The target is a sigma factor-like helix-turn-helix DNA-binding protein from Flavobacteriaceae, or possibly one domain of it: MKTYSYDVPQDIFIRYQKAFEQVLDARHYEILRLRVEDGLGFSEIAKLYGLSTEYIRQCAELTFETLEQTGYVGKRVISK

The starting design is a 90-residue minibinder: SEEEREISRSLADIRSKLKAARAEKDKKKKRKMLEELKKEAKRVGKEIKEADLDPDVRDRKRQKAKLYEIKVLILLQEVDEELEEEEENN

Predicted structure:
Amino acid sequence: MKTYSYDVPQDIFIRYQKAFEQVLDARHYEILRLRVEDGLGFSEIAKLYGLSTEYIRQCAELTFETLEQTGYVGKRVISK
Amino acid sequence: SEEEREISRSLADIRSKLKAARAEKDKKKKRKMLEELKKEAKRVGKEIKEADLDPDVRDRKRQKAKLYEIKVLILLQEVDEELEEEEENN
């Protein structure tokens, strides 16, 4: 499974995990966590929740856009 | 609406104070500024949630409040780490 084109480095996630969990909606936080900690793709996460892959992708993109504006989340390519 | 304008002013005030806190060199003063901002951001977030706003407007304002709260929490963590490092070196 491929990771996002959006870049939330694992070290950044671990360092600021409590802030992210405290503020992000629970669903958005869990999608972020599953991608970063478990390396799951959108379709895998969608299967876990019984939701559409497109919905999961939209949640992840909204989360990344919010975090990118903080200045602590890197550029787009984590796997390139 | 008057409620939307008041919320927009509160968010702009938080942004301005956050800029000032980030620039503050005195780490203890910086921490105090950030603790006050943490309370303010959480209060404004609650006001947005309870406001009589168009759903799309509420969502946008709520996301901006979340952005500021995340920034404040990260800066608080960093300043606490810096203060802890200073204690270990002294």
């Amino acid at each position: 499974m491929k990771t996002y084109s959006y870049d939330v480095p694992q070290d950044i996630f671990i360092r600021y995990q409590k802030a992210f969990e405290q503020v992000l909606d629970a669903r958005h936080y869990e999608i972020l966590r599953l991608r970063v900690e478990d390396g799951l793709g959108f379709s895998e996460i969608a299967k876990l929740y019984g939701l559409s892959t497109e919905y999961i992708r939209q949640c992840a993109e909204l989360t990344f856009e919010t975090l990118e504006q903080t200045g602590y989340v890197g550029k787009r390519v984590i796997s390139k | 609406s008057e409620e939307e304008r008041e919320i927009s002013r509160s968010l702009a005030d938080i942004r301005s104070k956050l800029k000032a806190a980030r620039a503050e060199k005195d780490k203890k003063k910086k921490r105090k500024m950030l603790e006050e901002l943490k309370k303010e951001a959480k209060r404004v977030g609650k006001e947005i949630k309870e406001a009589d706003l168009d759903p799309d407007v509420r969502d946008r304002k709520r996301q901006k409040a979340k952005l500021y709260e995340i920034k404040v929490l990260i800066l608080l963590q960093e300043v606490d780490e810096e203060l802890e490092e200073e204690e270990e070196n002294n």

The site combines a largely hydrophobic helical surface (target Y16, A19, F20, V23 and T70) with polar neighbours, including R15, T66 and the loop residues D25 and Y72. The binder lays its third helix across it. All structures and binding effects here are computed from modelled interfaces, not measured. Each variant is built on the baseline, the best design so far, and swaps always name binder residues.

The first variant combines K42F, I70V and E81D. K42 grazes target Q22, I70 rests on target F20, V23 and T70, and E81 forms a salt bridge with target R15. The swaps render the binder less potent in prediction, and no reliable pose emerges. Shortening both a hydrophobic contact and a charged one may contribute.

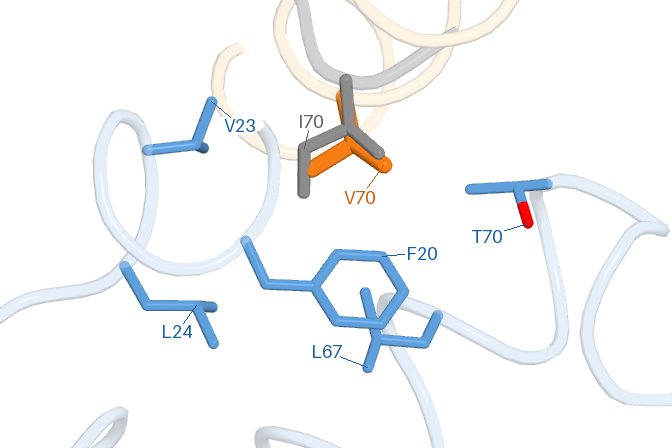
I70V beside target F20, V23, L24, L67 and T70, with the old side chain gray, the new one orange and target residues blue. These views use one predicted model apiece and draw its polar contacts as dashes; the text counts only contacts that most of the models share.

I70F, again paired with E81D, alters the same hydrophobic contact and salt bridge. The predicted hold is looser, and the placement is uncertain. A rigid ring may fit poorly at 70, but the shared E81D could account for both results.

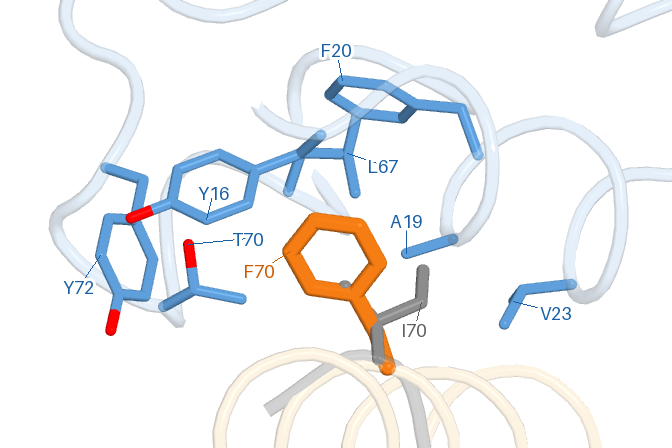
I70F with target Y16, A19, F20, V23 and T70.

L73K, E78R and E81I replace a leucine lying against target A19 and Q22, a hydrogen-bond partner of target Y16 and Y72, and the bridge to target R15. This variant is expected to associate far less readily and has no dependable pose. Trading two acids and a leucine for more positive charge near target R15 is plausibly unfavorable.

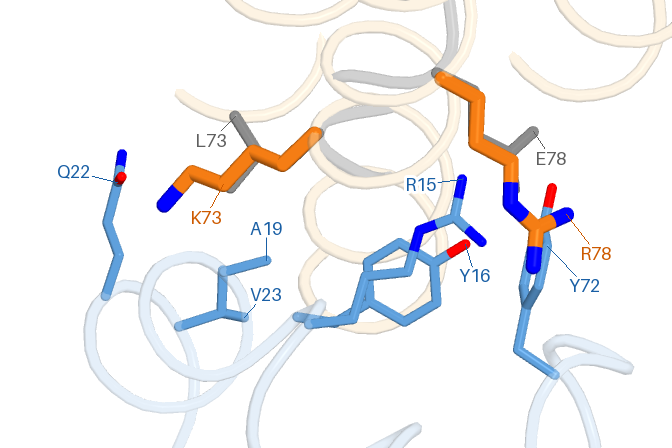
E78R and L73K, laid onto the baseline pose, near target R15, Y16, A19, Q22 and Y72.

K64R, L67A and K71T come next. K64 has no lasting contact, L67 touches target Q69 and T70, and K71 touches target T70. Together they make the binder a better predicted partner, and all are carried forward. R64 pairs with target E65, A67 skims target L62 and T66, and T71 stays on T70. The pose shifts, bringing binder I70 onto target L24 at the expense of the binder's R62 salt bridge and Q63 hydrogen bond. Smaller side chains may let the helix settle differently.

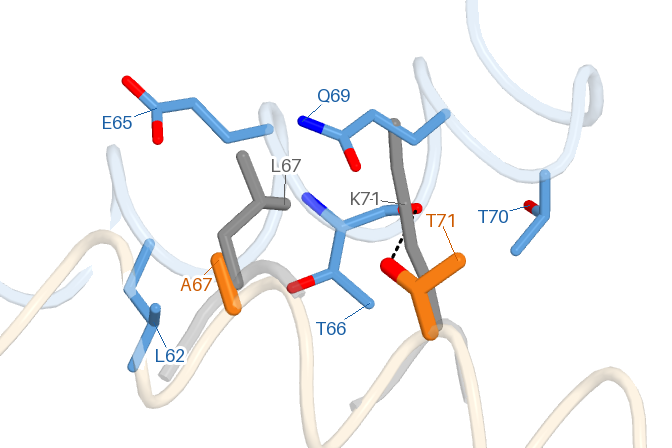
L67A and K71T, with the old binder laid onto the variant's pose, near target L62, E65, T66, Q69 and T70.

R60T and I70D alter a glancing contact with target Q58 and the packing against target F20, V23 and L24. The computed hold is much looser, with no trustworthy pose. Burying a carboxylate among hydrophobic side chains is costly, making I70D the likelier cause.

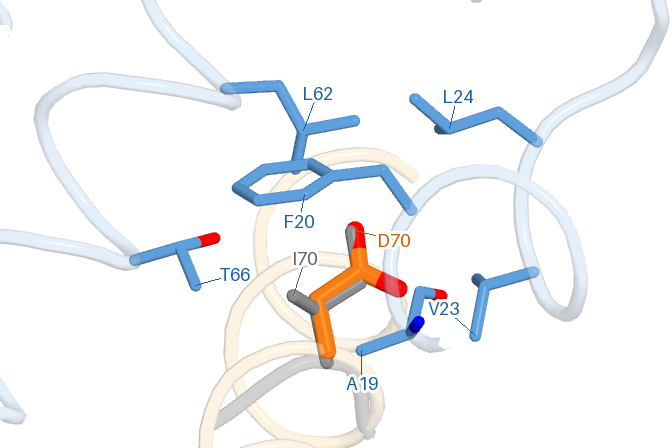
I70D, laid onto the baseline pose, near target A19, F20, V23 and L24.

E69V, T71Q and I74F change residues lying on target V23, on T70, and on Y16, F20 and T70, respectively. Predicted association falls sharply, and the binder cannot be placed with confidence. The larger side chains at 71 and 74 may crowd the surface around target T70.

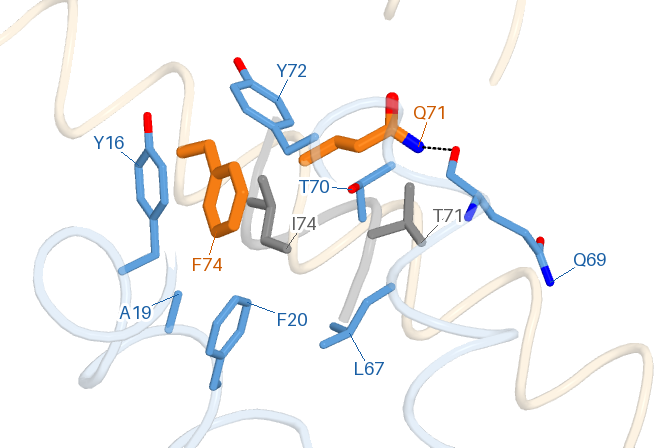
I74F and T71Q with target Y16, F20, T70 and Y72.

R64T and E78K remove the salt bridge to target E65 and the acid that hydrogen-bonds to target Y16 and Y72. Predicted potency is about the same, and the baseline stands. T64 only brushes target L62, while K78 lies on target Y72 and bonds to the backbone of T70. These contacts may offset the losses, so neither original pairing looks indispensable.

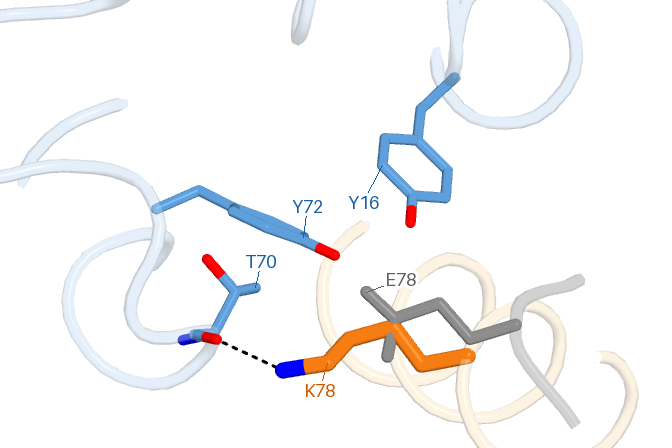
E78K with target Y16, T70 and Y72.

E78D alone shortens that same partner of the two target tyrosines by one methylene. The modelled hold tightens, and the swap is kept. D78 preserves the hydrogen bonds to both, while binder R64 gains packing on target L62 and a hydrogen bond to T66. The shorter acid may make its bonds with less flexibility to lose, or let the helix sit closer.

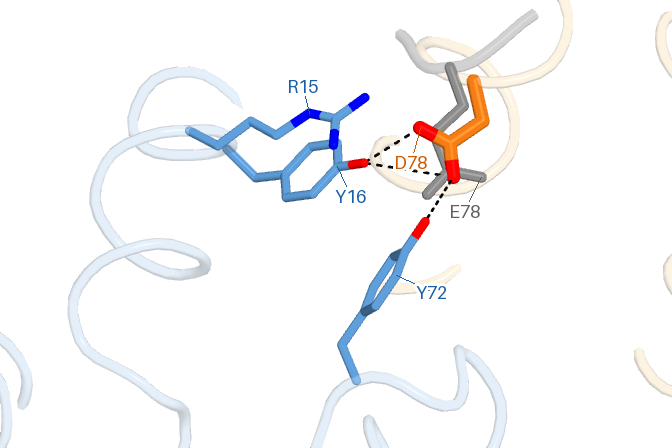
E78D with target R15, Y16 and Y72.

T71H puts a ring in place of the threonine resting on target T70. The variant is predicted to associate less readily. H71 still touches T70, and binder D78 gains a salt bridge with target R15, but binder A67 leaves target T63. A compact residue at 71 seems to seat the neighbouring turn better.

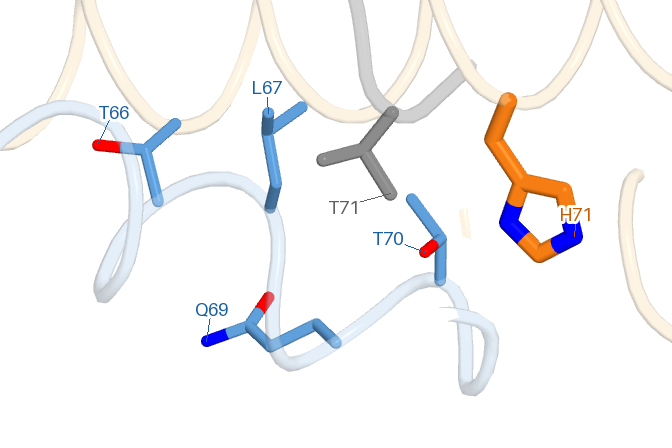
T71H with target T66, L67, Q69 and T70.

R15A, Q63R and Q77L affect the binder's own R15, which grazes target Q69, and glutamines lying on target C59 and Y16, respectively. They render the binder far less potent in prediction. A15 makes no steady contact, R63 just reaches target L62, and L77 remains on Y16. These modest changes do not explain so large a loss.

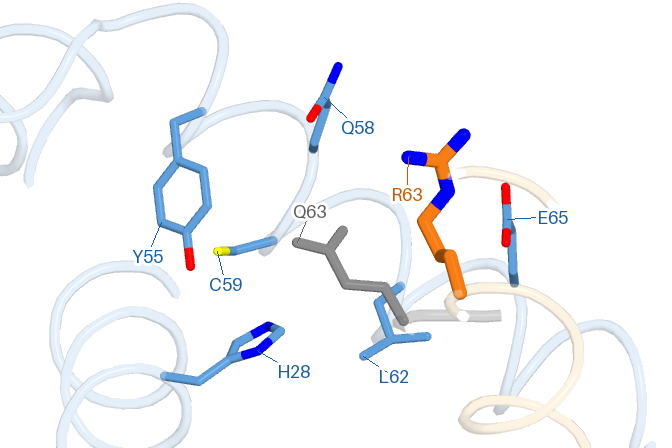
Q63R with target H28, Y55, C59 and L62.

R15F and I70Y introduce aromatics at the light contact with target Q69 and at the isoleucine now nestled among target A19, F20, V23, L24 and L67. The expected hold is far looser. F15 packs on Q69, and Y70 keeps the isoleucine's partners and adds target T63. Polar contacts form elsewhere, but binder R64 loses its bond to target T66 and A67 leaves T63. The ring may displace the helix; touching more residues need not mean fitting better.

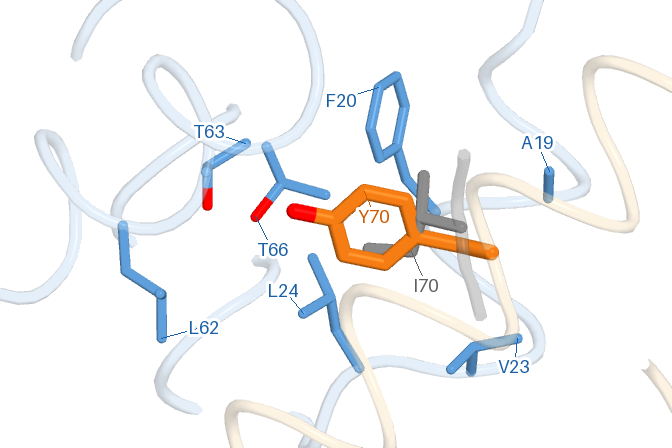
I70Y with target A19, F20, V23, L24 and T63.

L18F, A67I and E69Q replace residues touching target Q69, target T63 and T66, and target V23, respectively. The variant associates less readily in the model. F18 loses contact, Q69 of the binder stays on V23, and I67 meets target L62, E65 and T66. Binder R64 and Y68 both give up contacts, suggesting that bulk at 67 pushes its neighbours away.

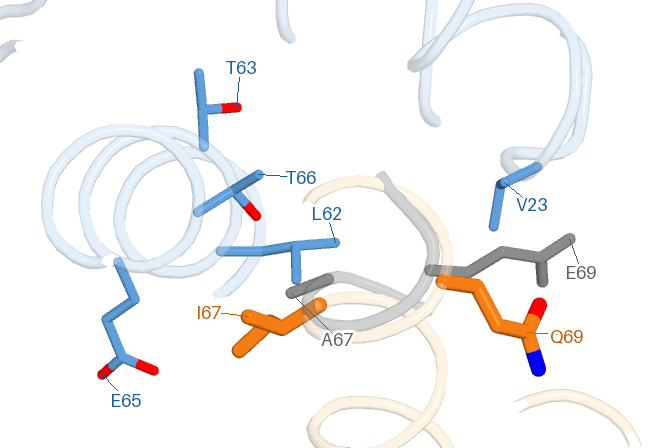
A67I and E69Q with target V23, L62, T63, E65 and T66.

R22N, E69L and I70L alter a hydrogen bond to the backbone of target Q69, the contact with target V23, and the central isoleucine. Predicted potency drops. N22 scarcely reaches Q69 and L69 stays on V23, while L70 retains target A19, F20 and V23 but misses L24 and L67. Leucine and isoleucine are isomers, so shape may matter here as much as hydrophobicity.

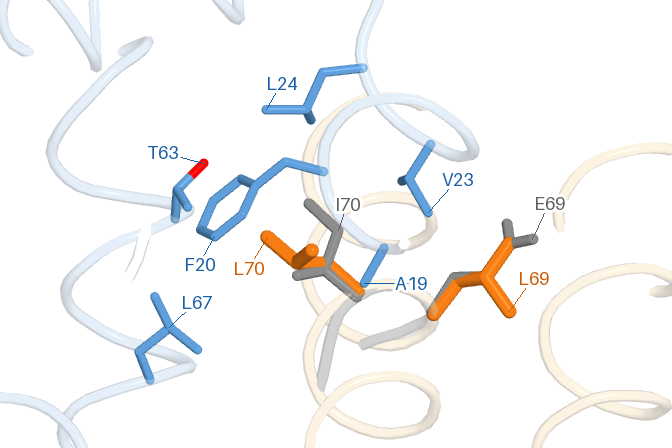
I70L and E69L with target A19, F20, V23, L24 and L67.

E2M and K46R lie in the first and second helices, where neither residue steadily touches the target. The predicted hold is tighter, and both swaps are retained. The new side chains also stay clear of the target, although binder D78 gains a salt bridge with target R15. That bridge also appears in variants that fare worse, so the contacts leave this gain unexplained.

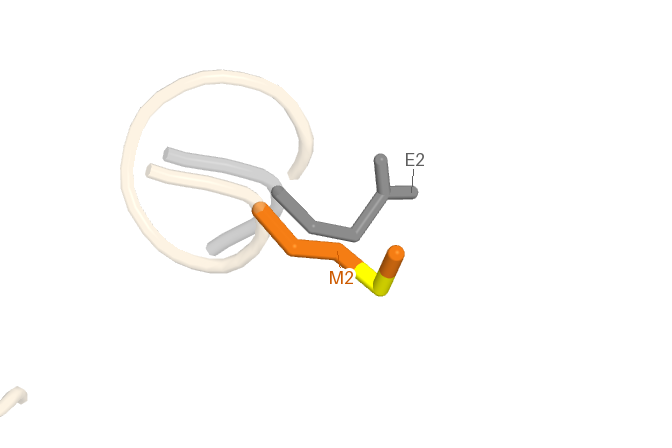
E2M, with no target residue close enough to draw.

R22S, Q63F and R64S replace the backbone bond to target Q69, a glutamine now on target H28, and the arginine engaging target L62, E65 and T66. The variant is expected to associate less readily. F63 spreads over target H28, Y55, C59 and L62, but both serines lose contact, and binder I70 slips off target A19 and L67. Packing at the edge may come at the centre's expense.

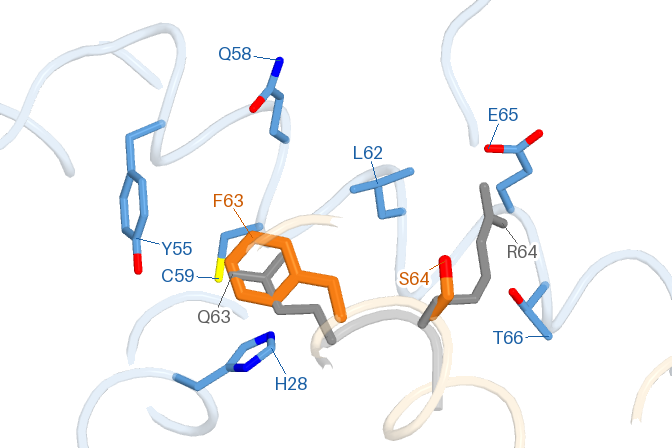
Q63F and R64S with target H28, Y55, C59, L62, E65 and T66.

A67L, D78E and N89E restore two starting residues and change one that makes no steady contact. A67 sits on target T63 and T66, and D78 engages target R15, Y16 and Y72. The swaps lower predicted potency. L67 adds target L24 and L62, but E78 keeps only its bond to Y16, and E89 stays clear. This agrees with the earlier gains from shorter residues at 67 and 78.

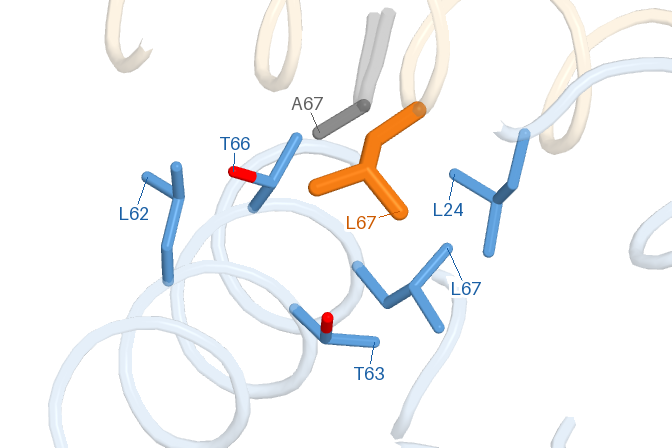
A67L with target L24, L62, T63, T66 and L67.

R22Q, K66M and I70M change the partner of target Q69, a lysine lying on target V23 and L24, and the central isoleucine. The computed hold is much looser. The binder's Q22 moves to target T70, M66 adds target H28, and M70 trades target A19 and L67 for T63. Flexible methionine may fill the hydrophobic patch less well, and a positive charge near target D25 is also lost.

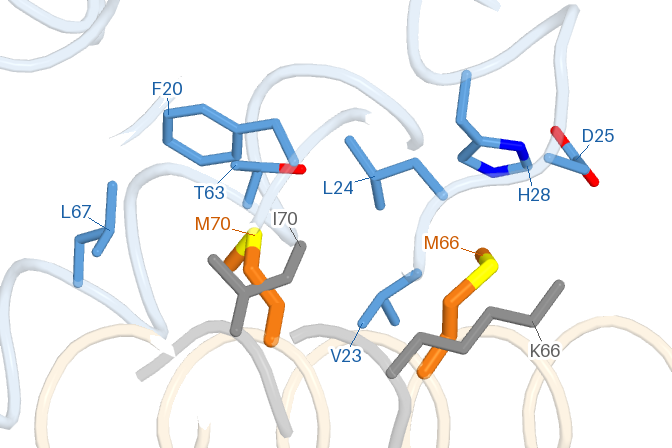
I70M and K66M with target F20, V23, L24, D25, H28 and T63.

E36A removes a second-helix acid with no lasting target contact. The variant is predicted to associate about as readily as the baseline and is not adopted. The alanine is equally uninvolved, as suits a position outside the interface.

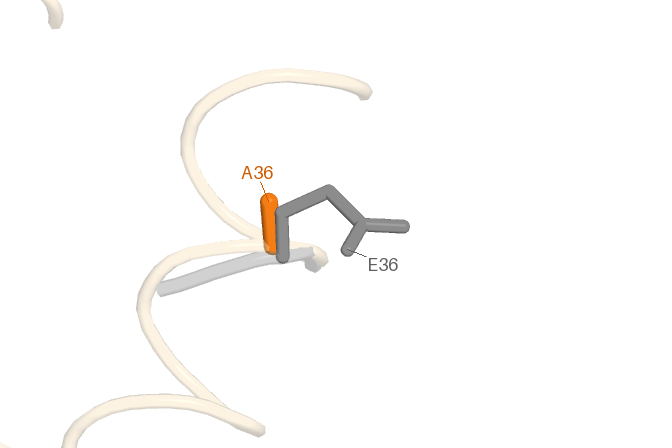
E36A, with no target residue near enough to draw.

R22E, Y68A and E69R replace the backbone bond to target Q69, a tyrosine on target T66, and the glutamate on target V23. They render the binder more potent in prediction and are carried forward. E22 and A68 make no steady contact, while R69 stays on V23. The pose shifts: binder Q63 bonds to the backbone of target L62, A67 reaches Q69 and I70 reaches T70, while R64 loses target L62 and E65. Removing the tyrosine may allow this reseating, and arginine may suit the nearby target D25, though no salt bridge between them appears.

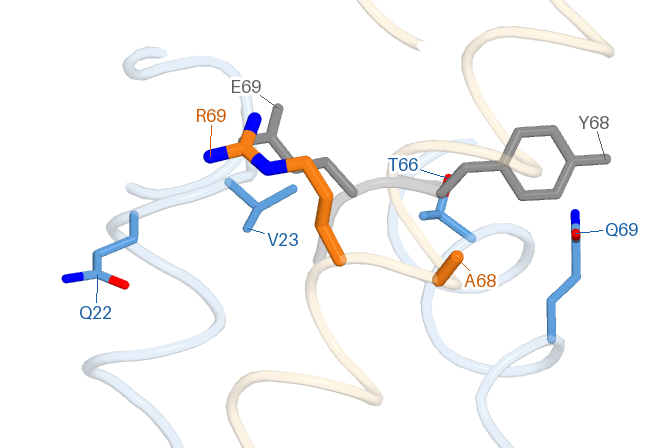
E69R and Y68A with target Q22, V23, T66 and Q69.

This variant is the best overall, with a confidently modelled interface and far better predicted binding than the start. It carries E2M, R22E, K46R, K64R, L67A, Y68A, E69R, K71T and E78D: SMEEREISRSLADIRSKLKAAEAEKDKKKKRKMLEELKKEAKRVGREIKEADLDPDVRDRKRQRAKAARITVLILLQDVDEELEEEEENN

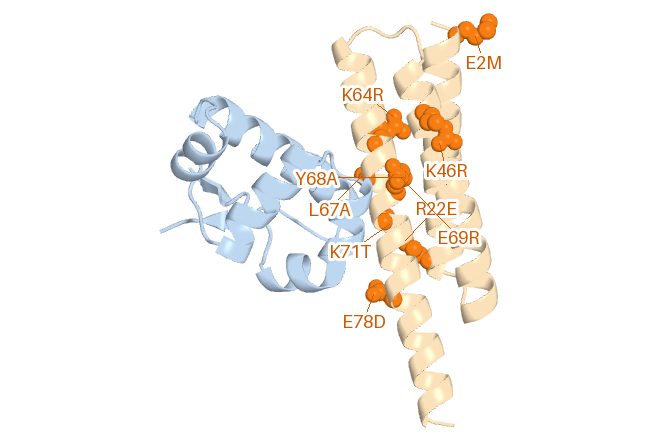
The final complex, with the target pale blue, the binder pale orange and side chains that differ from the start as orange spheres.

The predictions favor a helix with a closely fitted hydrophobic centre and polar ends. Binder I70 lies on target F20, V23, L24, L67 and T70, supported by L73 on target A19 and Q22 and by I74 on target Y16 and Y72. Every variant that replaces I70 fares worse, although each also carries other swaps. At one end, binder D78 and E81 pair with target R15, D78 bonds to Y16, and Q77 bonds to the R15 backbone. Aspartate at 78 is the only gain traced to a single swap. At the other end, binder K66 pairs with target D25, Q63 bonds to target T66 and the L62 backbone, and the long side chains of K66 and R69 cover target V23.

Facing target T66 to T70, the predictions favor small residues: alanine at binder 67, threonine at 71 and, more tentatively, alanine at 68. They weigh against added bulk at 67 and 71, against rings or charge at 70, and against stripping both acids from beside target R15. Extra contacts at the margins appear to be worth little when they disturb the seating of the central helix.